# Designing a nanobody against an SGNH/GDSL hydrolase

The target is an SGNH/GDSL hydrolase family protein from Enterobacterales, possibly a single domain of it. The site is a largely helical surface, with a tyrosine contributed by a loop.

Target sequence: MIISLGTNDFVQYGSDEWLKYYSLVFQFIAEIQSENPLATIVWISPPHLKNPEHERYLIHTRHIIKHSAMLLNIHYLDINQPHILGTQWQSVIHNETVRTDDGIHITRKGGVRVIREVVKILNGQD

Starting nanobody sequence: QVQLVESGGGLVQAGGSLRLSCAASGFTIRGGTAAWYRQAPGKEREWVAAINVLGDTTRYADSVKGRFTISRDNAKNTVYLQMNSLKPEDTAVYYCNVFKVTSPYGSENYWGQGTQVTVSA

Folding the sequences together gives this model.
């Protein structure tokens, strides 16, 4: 089971919305686990965005998702690694265009890099 | 001084109950998630239960579901584990964990030193 949520979840650290979001992420994972007790669950991190204002908020979002995944023992795949989409927003990695010009979406070739890593997790290889 | 301290462990007969407490000092548990883990002699530490930042959602390991209840009281800065219908296989050192996101870029992971629970047949 693959979750690719959070890319549009802009919450300010320390706000009431941040606490509610943090609670909802936990609740969402718990509900999936309750309904799918045998499923392997992978939450794909939100990718880096080009807009620095949005990216600054996503730092908090990724932190909440990662911690909640670790606590509830589901897989968190950080796709912002050098061999996937890179540690910062960049459109081209190793001569492949992995991000679109809109600064938000990933290309088909970027998606192949992500899916390769998801398959490793589902097969127990990483 | 920053610490978590578990208490309420002890010796109990199978079918009995215990209530563990995990009191925080030097920091507030508010804004953090909490969990209980346990470790039996010669075994790896295993996750037992978790409670979210608002206290409205909980999760349990299958081995304890329906018997154990995690709760929190932010005003008392304390996390609890109510353990009912105890079995000998519940014998372990029980550890409390609180995890806080402390800044946009940072987090702190607090562990207690453990409390022994022994369940006799």
């Amino acid at each position: 089971m693959i979750i690719s949520l959070g890319t549009n979840d802009f919450v300010q650290y320390g706000s009431d919305e941040w606490l509610k979001y943090y609670s909802l992420v936990f609740q969402f994972i718990a509900e999936i686990q309750s309904e799918n007790p045998l499923a392997t669950i992978v939450w794909i991190s939100p990718p880096h965005l080009k807009n620095p204002e949005h990216e600054r908020y996503l730092i908090h979002t990724r932190h909440i998702i990662k911690h909640s995944a670790m606590l509830l023992n589901i897989h968190y795949l950080d796709i912002n690694q050098p061999h996937i989409l890179g540690t910062q927003w960049q459109s081209v990695i190793h001569n492949e265009t992995v991000r679109t010009d809109d600064g938000i979406h990933i290309t088909r070739k970027g998606g192949v890099r992500v899916i390769r890593e998801v398959v490793k997790i589902l097969n127990g290889q990483d | 001084q920053v610490q978590l301290v578990e208490s309420g462990g002890g010796l109990v007969q199978a079918g009995g109950s215990l209530r563990l407490s995990c009191a925080a000092s030097g920091f507030t548990i508010r804004g953090g998630t909490a969990a209980w883990y346990r470790q039996a002699p010669g075994k790896e530490r295993e996750w037992v239960a978790a409670i979210n930042v608002l206290g409205d959602t909980t999760r349990y390991a299958d081995s304890v579901k329906g018997r154990f209840t995690i709760s929190r009281d932010n005003a008392k800065n304390t996390v609890y584990l109510q353990m009912n219908s105890l079995k000998p296989e519940d014998t372990a050192v029980y550890y409390c964990n609180v995890f806080k996101v402390t800044s946009p870029y940072g987090s702190e992971n607090y562990w207690g030193q453990g409390t022994q629970v022994t369940v006799s047949a």

All structures and binding outcomes here are computed predictions, and none is measured. Residues are numbered sequentially along each chain, without an antibody numbering scheme.

At the start, the binder's CDR2 loop lies against target Ser23, Phe26 and their neighbours. CDR1 touches target Tyr22 and Leu71, while CDR3 reaches from target Tyr13 to His67. Each variant is made from, and compared with, the best design so far, called the incumbent.

1. Does F99N leave predicted binding intact? Result: Yes, essentially untouched. In CDR3, binder Phe99 rests against target His67, and the smaller, polar asparagine keeps that contact. An aromatic ring therefore seems dispensable here, but with no gain, the starting design remains the incumbent.

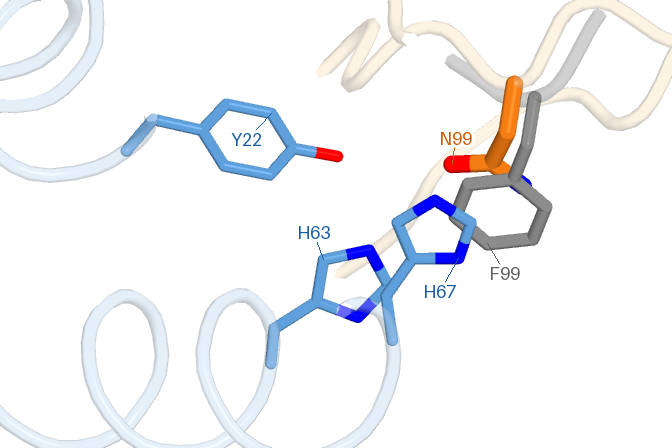
F99N beside target Tyr22, His63 and His67, with the old side chain gray, the new one orange and target residues blue. Each close-up shows one of several predicted models, with close polar atoms joined by dashes; the description keeps to bonds found in a majority of the models.

2. What is the predicted binding outcome of R59W? Result: A large reduction. Binder Arg59, in CDR2, lies against target Phe26, Ala30, Gln33 and Leu72 and hydrogen-bonds to Gln33. With tryptophan, the binder cannot be placed reliably. A rigid ring probably cannot replace arginine's flexible stem and polar tip, and the change is dropped.

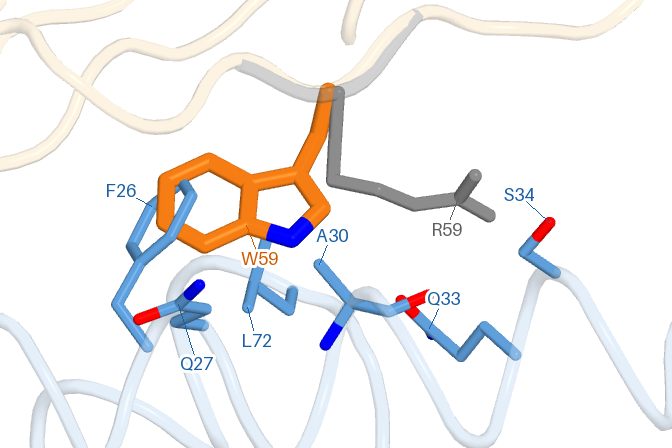
R59W, overlaid on the earlier design's pose, near target Phe26, Ala30, Gln33 and Leu72.

3. In modelled binding, is I51W an improvement or a regression? Result: A regression. This CDR2 position only grazes target Phe26 with either side chain, so the contacts do not explain the loss. The bulkier residue may disturb the nanobody's own packing. Ile51 stays.

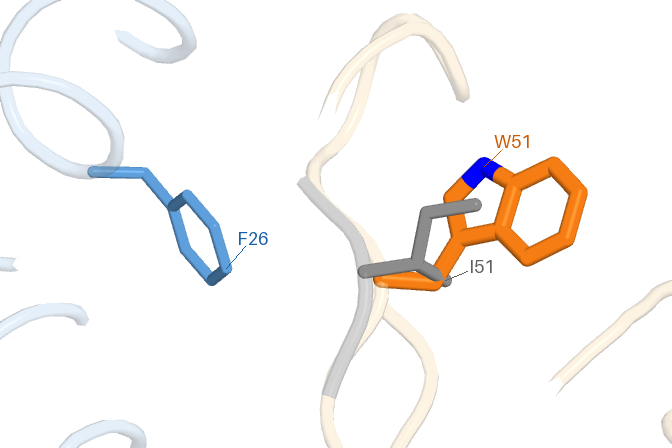
I51W shown with target Phe26.

4. Following G106I, how is the binder expected to compare with the incumbent? Result: It is predicted to bind worse. Binder Gly106, in CDR3, scarcely reaches target His63, and isoleucine does no more. The contacts offer no explanation, though the loop may need glycine's backbone freedom. Gly106 is kept.

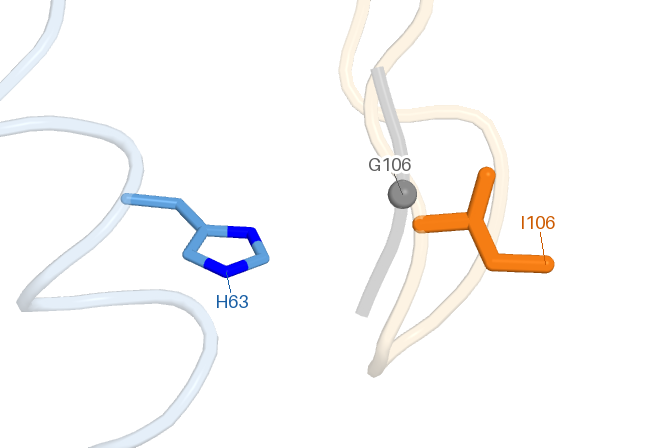
G106I shown with target His63.

5. Does G31K preserve computed binding? Result: Yes, it is about the same. In CDR1, Gly31 brushes target Trp18, Leu19 and Tyr22, whereas lysine settles against Trp18. Binder Tyr105 also gains contact with target Arg56, but binder Thr57 leaves target Gln27 and binder Val101 leaves target His63. These shifts may cancel out, and the change is not adopted.

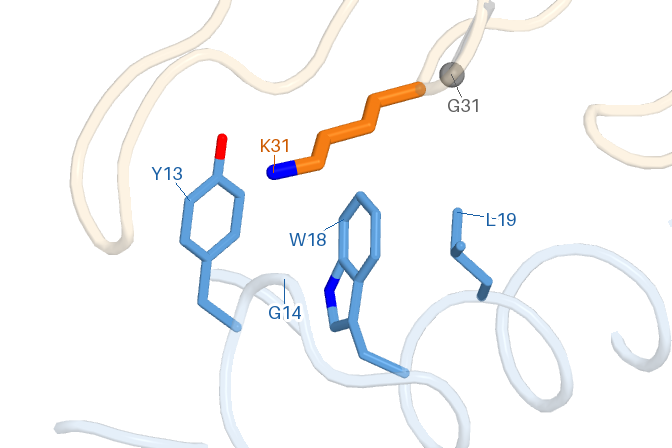
G31K near target Tyr13, Trp18 and Leu19.

6. What does A50V+R59Y do to predicted binding? Result: It reduces it sharply. Both positions are in CDR2, where Ala50 touches target Phe26 and Leu71 and Arg59 spans the patch from target Phe26 to Gln33. The variant has no dependable bound arrangement. Crowding by valine or the loss of arginine's reach could be responsible, but the pair does not separate these effects. Both changes are discarded.

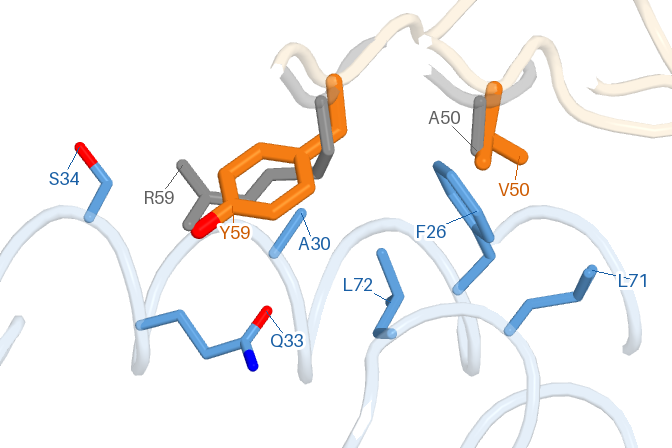
A50V+R59Y near target Phe26, Gln33, Leu71 and Leu72.

7. Is L54R a predicted improvement or regression in binding? Result: A large regression. Binder Leu54, in CDR2, rests on target Ser23, and with arginine the modelled complex is too uncertain to read. A long, charged side chain may fit poorly here, perhaps because target Lys20 is nearby. Leu54 stays.

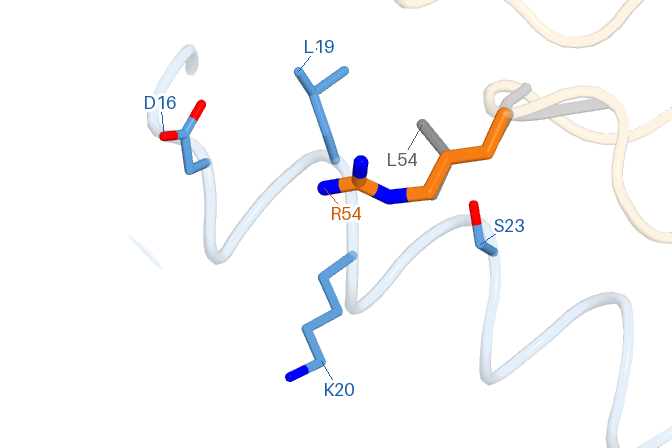
L54R near target Asp16, Leu19, Lys20 and Ser23.

8. Following F99L, how does the binder compare with the incumbent? Result: It is modelled to bind worse. Leucine still touches target His67, and binder Ser107 gains a hydrogen bond to that histidine, but binder Val101 loses contact with target His63. Since asparagine is tolerated at this position, shape may matter more than hydrophobicity: phenylalanine and asparagine both end in flat groups, and leucine does not. The incumbent stands.

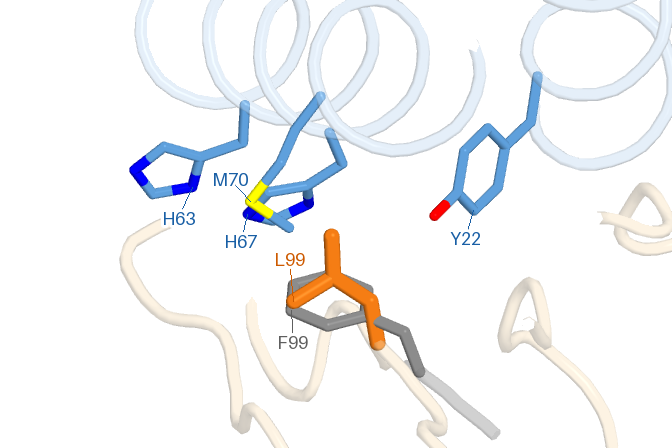
F99L near target Tyr22, His63, His67 and Met70.

9. Does S103L leave modelled binding intact? Result: Yes, with no meaningful shift. The backbone of Ser103, in CDR3, hydrogen-bonds to target Tyr13. Leucine instead leans on target Tyr13 and His60, and binder Thr102 also loses its backbone bond to Tyr13. The new packing appears to offset the lost bonds, and the change is not carried forward.

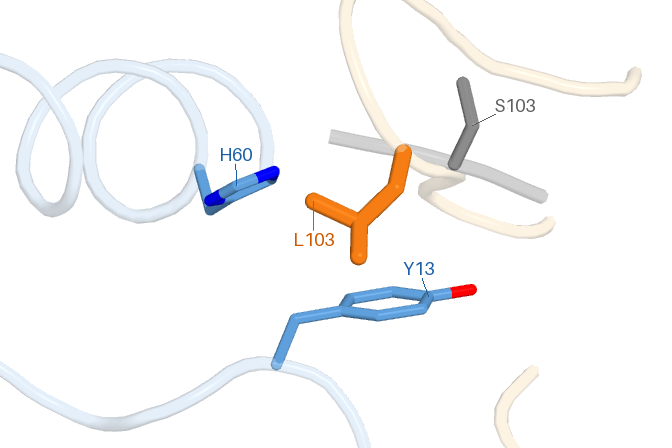
S103L beside target Tyr13 and His60.

10. What is the computed binding outcome of T33R+S107R? Result: A large reduction. Binder Thr33, in CDR1, sits against target Tyr22 and Leu71, while Ser107, in CDR3, only skims target His63. No trustworthy placement emerges for the variant. Arginine may be too large and too charged for the space Thr33 fills, although neither change is tested alone. Both are dropped.

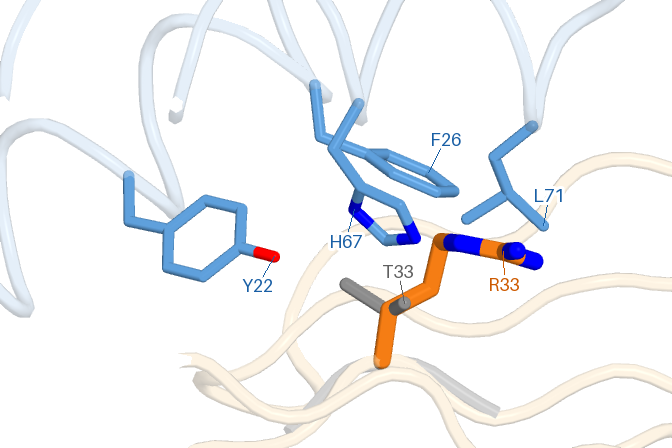
T33R, overlaid on the earlier design's pose, near target Tyr22, Phe26, His67 and Leu71.

11. In predicted binding, is T57S an improvement or a regression? Result: An improvement. Serine touches target Phe26 and Gln27 just as threonine does at this CDR2 position, so the contacts do not account for the gain. Removing a methyl group while keeping the hydroxyl may ease the fit against the helix. This variant becomes the incumbent.

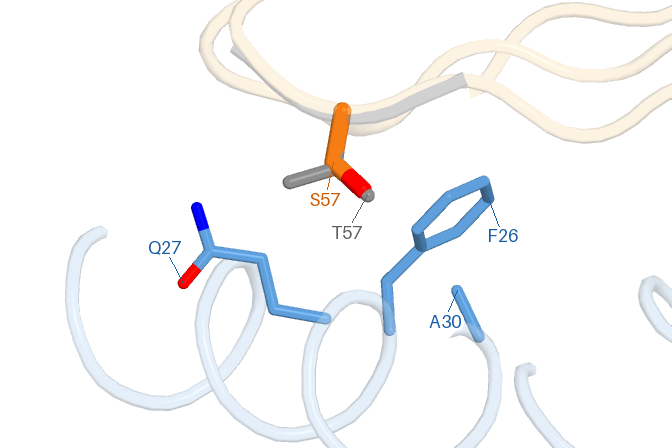
T57S beside target Phe26, Gln27 and Ala30.

12. Following F99Y+T102G, how does the binder compare with the incumbent? Result: It is predicted to bind better. In CDR3, Tyr99 keeps the contact with target His67 and adds a hydrogen bond to His63, while Gly102 gives up the backbone bond to target Tyr13. Binder Thr33 gains a hydrogen bond to target His67, and binder Asn52 gains one to the backbone of target Ser23. Binder Val101 trades packing against target Tyr13 for Ile64, and binder Tyr105 leaves target Ile59. Tyrosine's hydroxyl and a more flexible loop could each help, so neither change takes sole credit. Both join T57S in the incumbent.

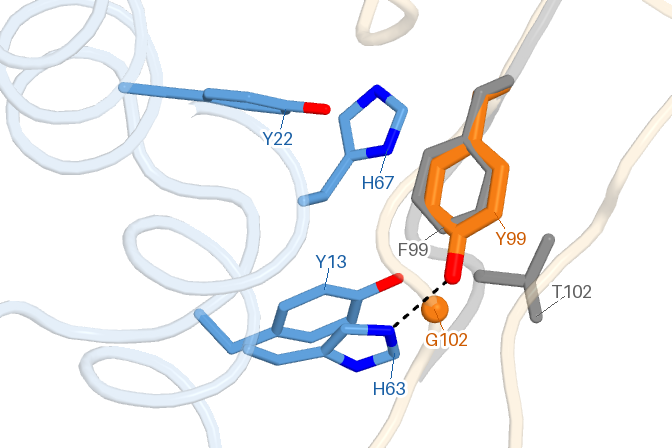
F99Y+T102G near target Tyr13, Tyr22, His63 and His67.

13. Does A50W leave predicted binding intact? Result: No, it impairs it severely. The small methyl group of binder Ala50 fits against target Phe26 and Leu71, and with tryptophan no reliable complex is found. There is probably too little room for a large ring, a reading consistent with the earlier pair containing A50V. Ala50 stays.

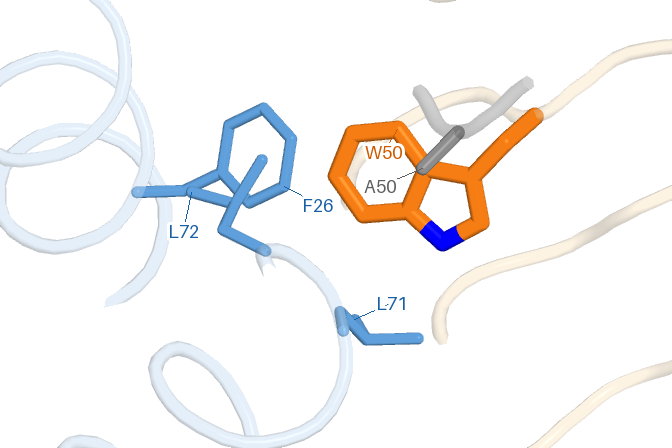
A50W near target Phe26, Leu71 and Leu72.

14. What is the modelled binding outcome of V101T? Result: A reduction. Binder Val101, in CDR3, nestles among target Trp18, Tyr22, His63 and Ile64. Threonine is similar in size but loses the Trp18 contact. Its hydroxyl, standing in for a methyl group, likely suits this largely nonpolar pocket poorly. The change is rejected.

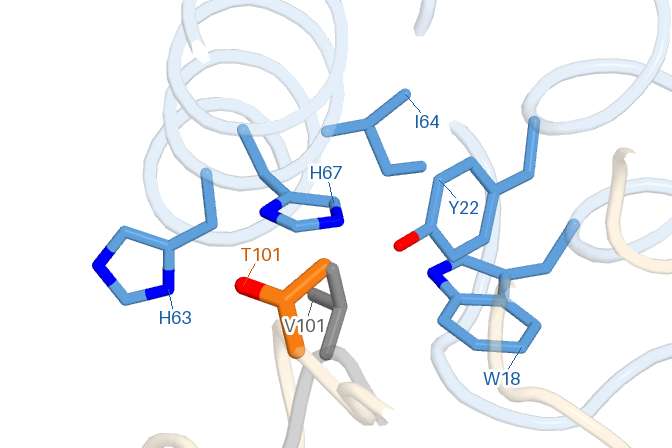
V101T among target Trp18, Tyr22, His63 and Ile64.

15. For computed binding, is G102H an improvement or a regression? Result: A regression. Histidine restores this position's backbone hydrogen bond to target Tyr13, and binder Tyr105 regains target Ile59. However, binder Asn52 loses its bond to the backbone of target Ser23, and binder Val101 loses target Ile64. The local gain may come at the cost of a poorer fit elsewhere. Gly102 is kept.

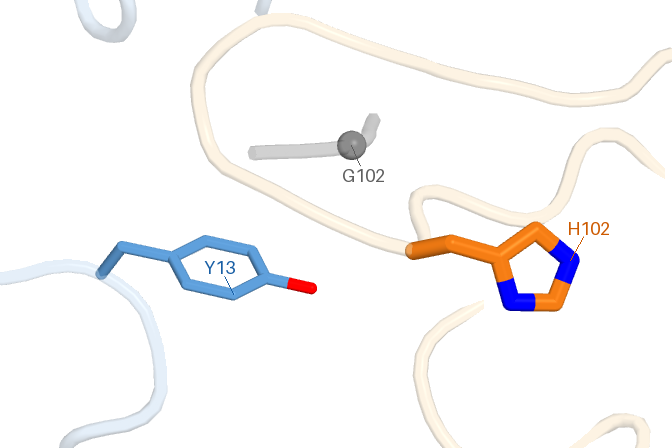
G102H beside target Tyr13.

16. Following V101I, how does the binder compare with the incumbent? Result: It is expected to bind better. Isoleucine keeps the contacts with target Trp18, Tyr22, His63 and Ile64, and its backbone hydrogen-bonds to target Tyr13. Binder Tyr105 also returns to target Ile59. The extra carbon plausibly fills the pocket more fully, and together with V101T this suggests a preference for nonpolar bulk. The change is adopted.

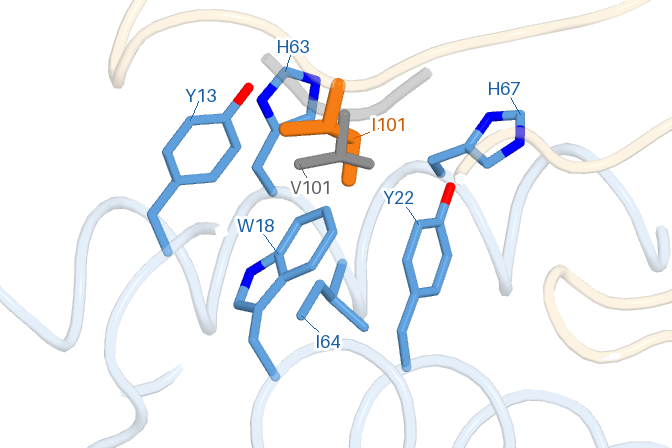
V101I among target Tyr13, Trp18, Tyr22, His63 and Ile64.

The best design overall is T57S+F99Y+V101I+T102G. It is predicted to bind far better than the starting design, and its interface is modelled with confidence.

Final sequence: QVQLVESGGGLVQAGGSLRLSCAASGFTIRGGTAAWYRQAPGKEREWVAAINVLGDSTRYADSVKGRFTISRDNAKNTVYLQMNSLKPEDTAVYYCNVYKIGSPYGSENYWGQGTQVTVSA

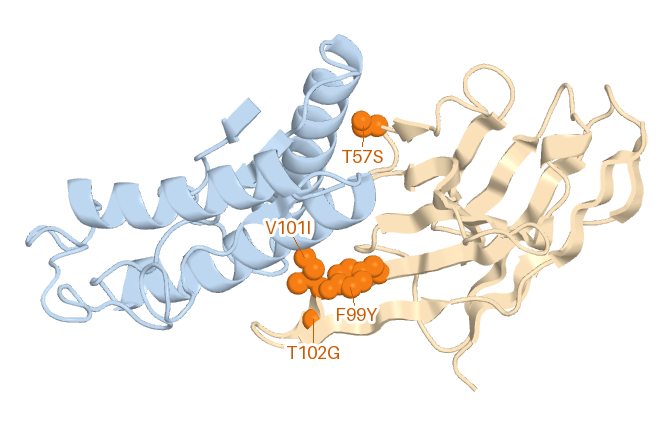
The whole final complex, with the target pale blue, the binder pale orange and side chains that differ from the start as orange spheres.

Against this target, the predictions favor compact binder residues around target Phe26: Ala50 and Ser57, accompanied by the long Arg59 reaching target Gln33. The favored design also keeps binder Asn52, Val53, Leu54 and Asp56 around target Ser23, and binder Thr33 against target Tyr22, His67 and Leu71.

In CDR3, the predictions favor a nonpolar Ile101 in the pocket lined by target Trp18 and Tyr22. They also favor the pairing of Tyr99, which hydrogen-bonds to target His63, with a flexible Gly102. In the final model, the backbones of binder Ile101 and Gly102 hold target Tyr13.

The predictions disfavor tryptophan at binder positions 50, 51 and 59, arginine at 54, leucine at 99, threonine at 101, histidine at 102 and isoleucine at 106, along with the pairs A50V+R59Y and T33R+S107R. Overall, they favor small adjustments to existing contacts over the addition of large or charged side chains.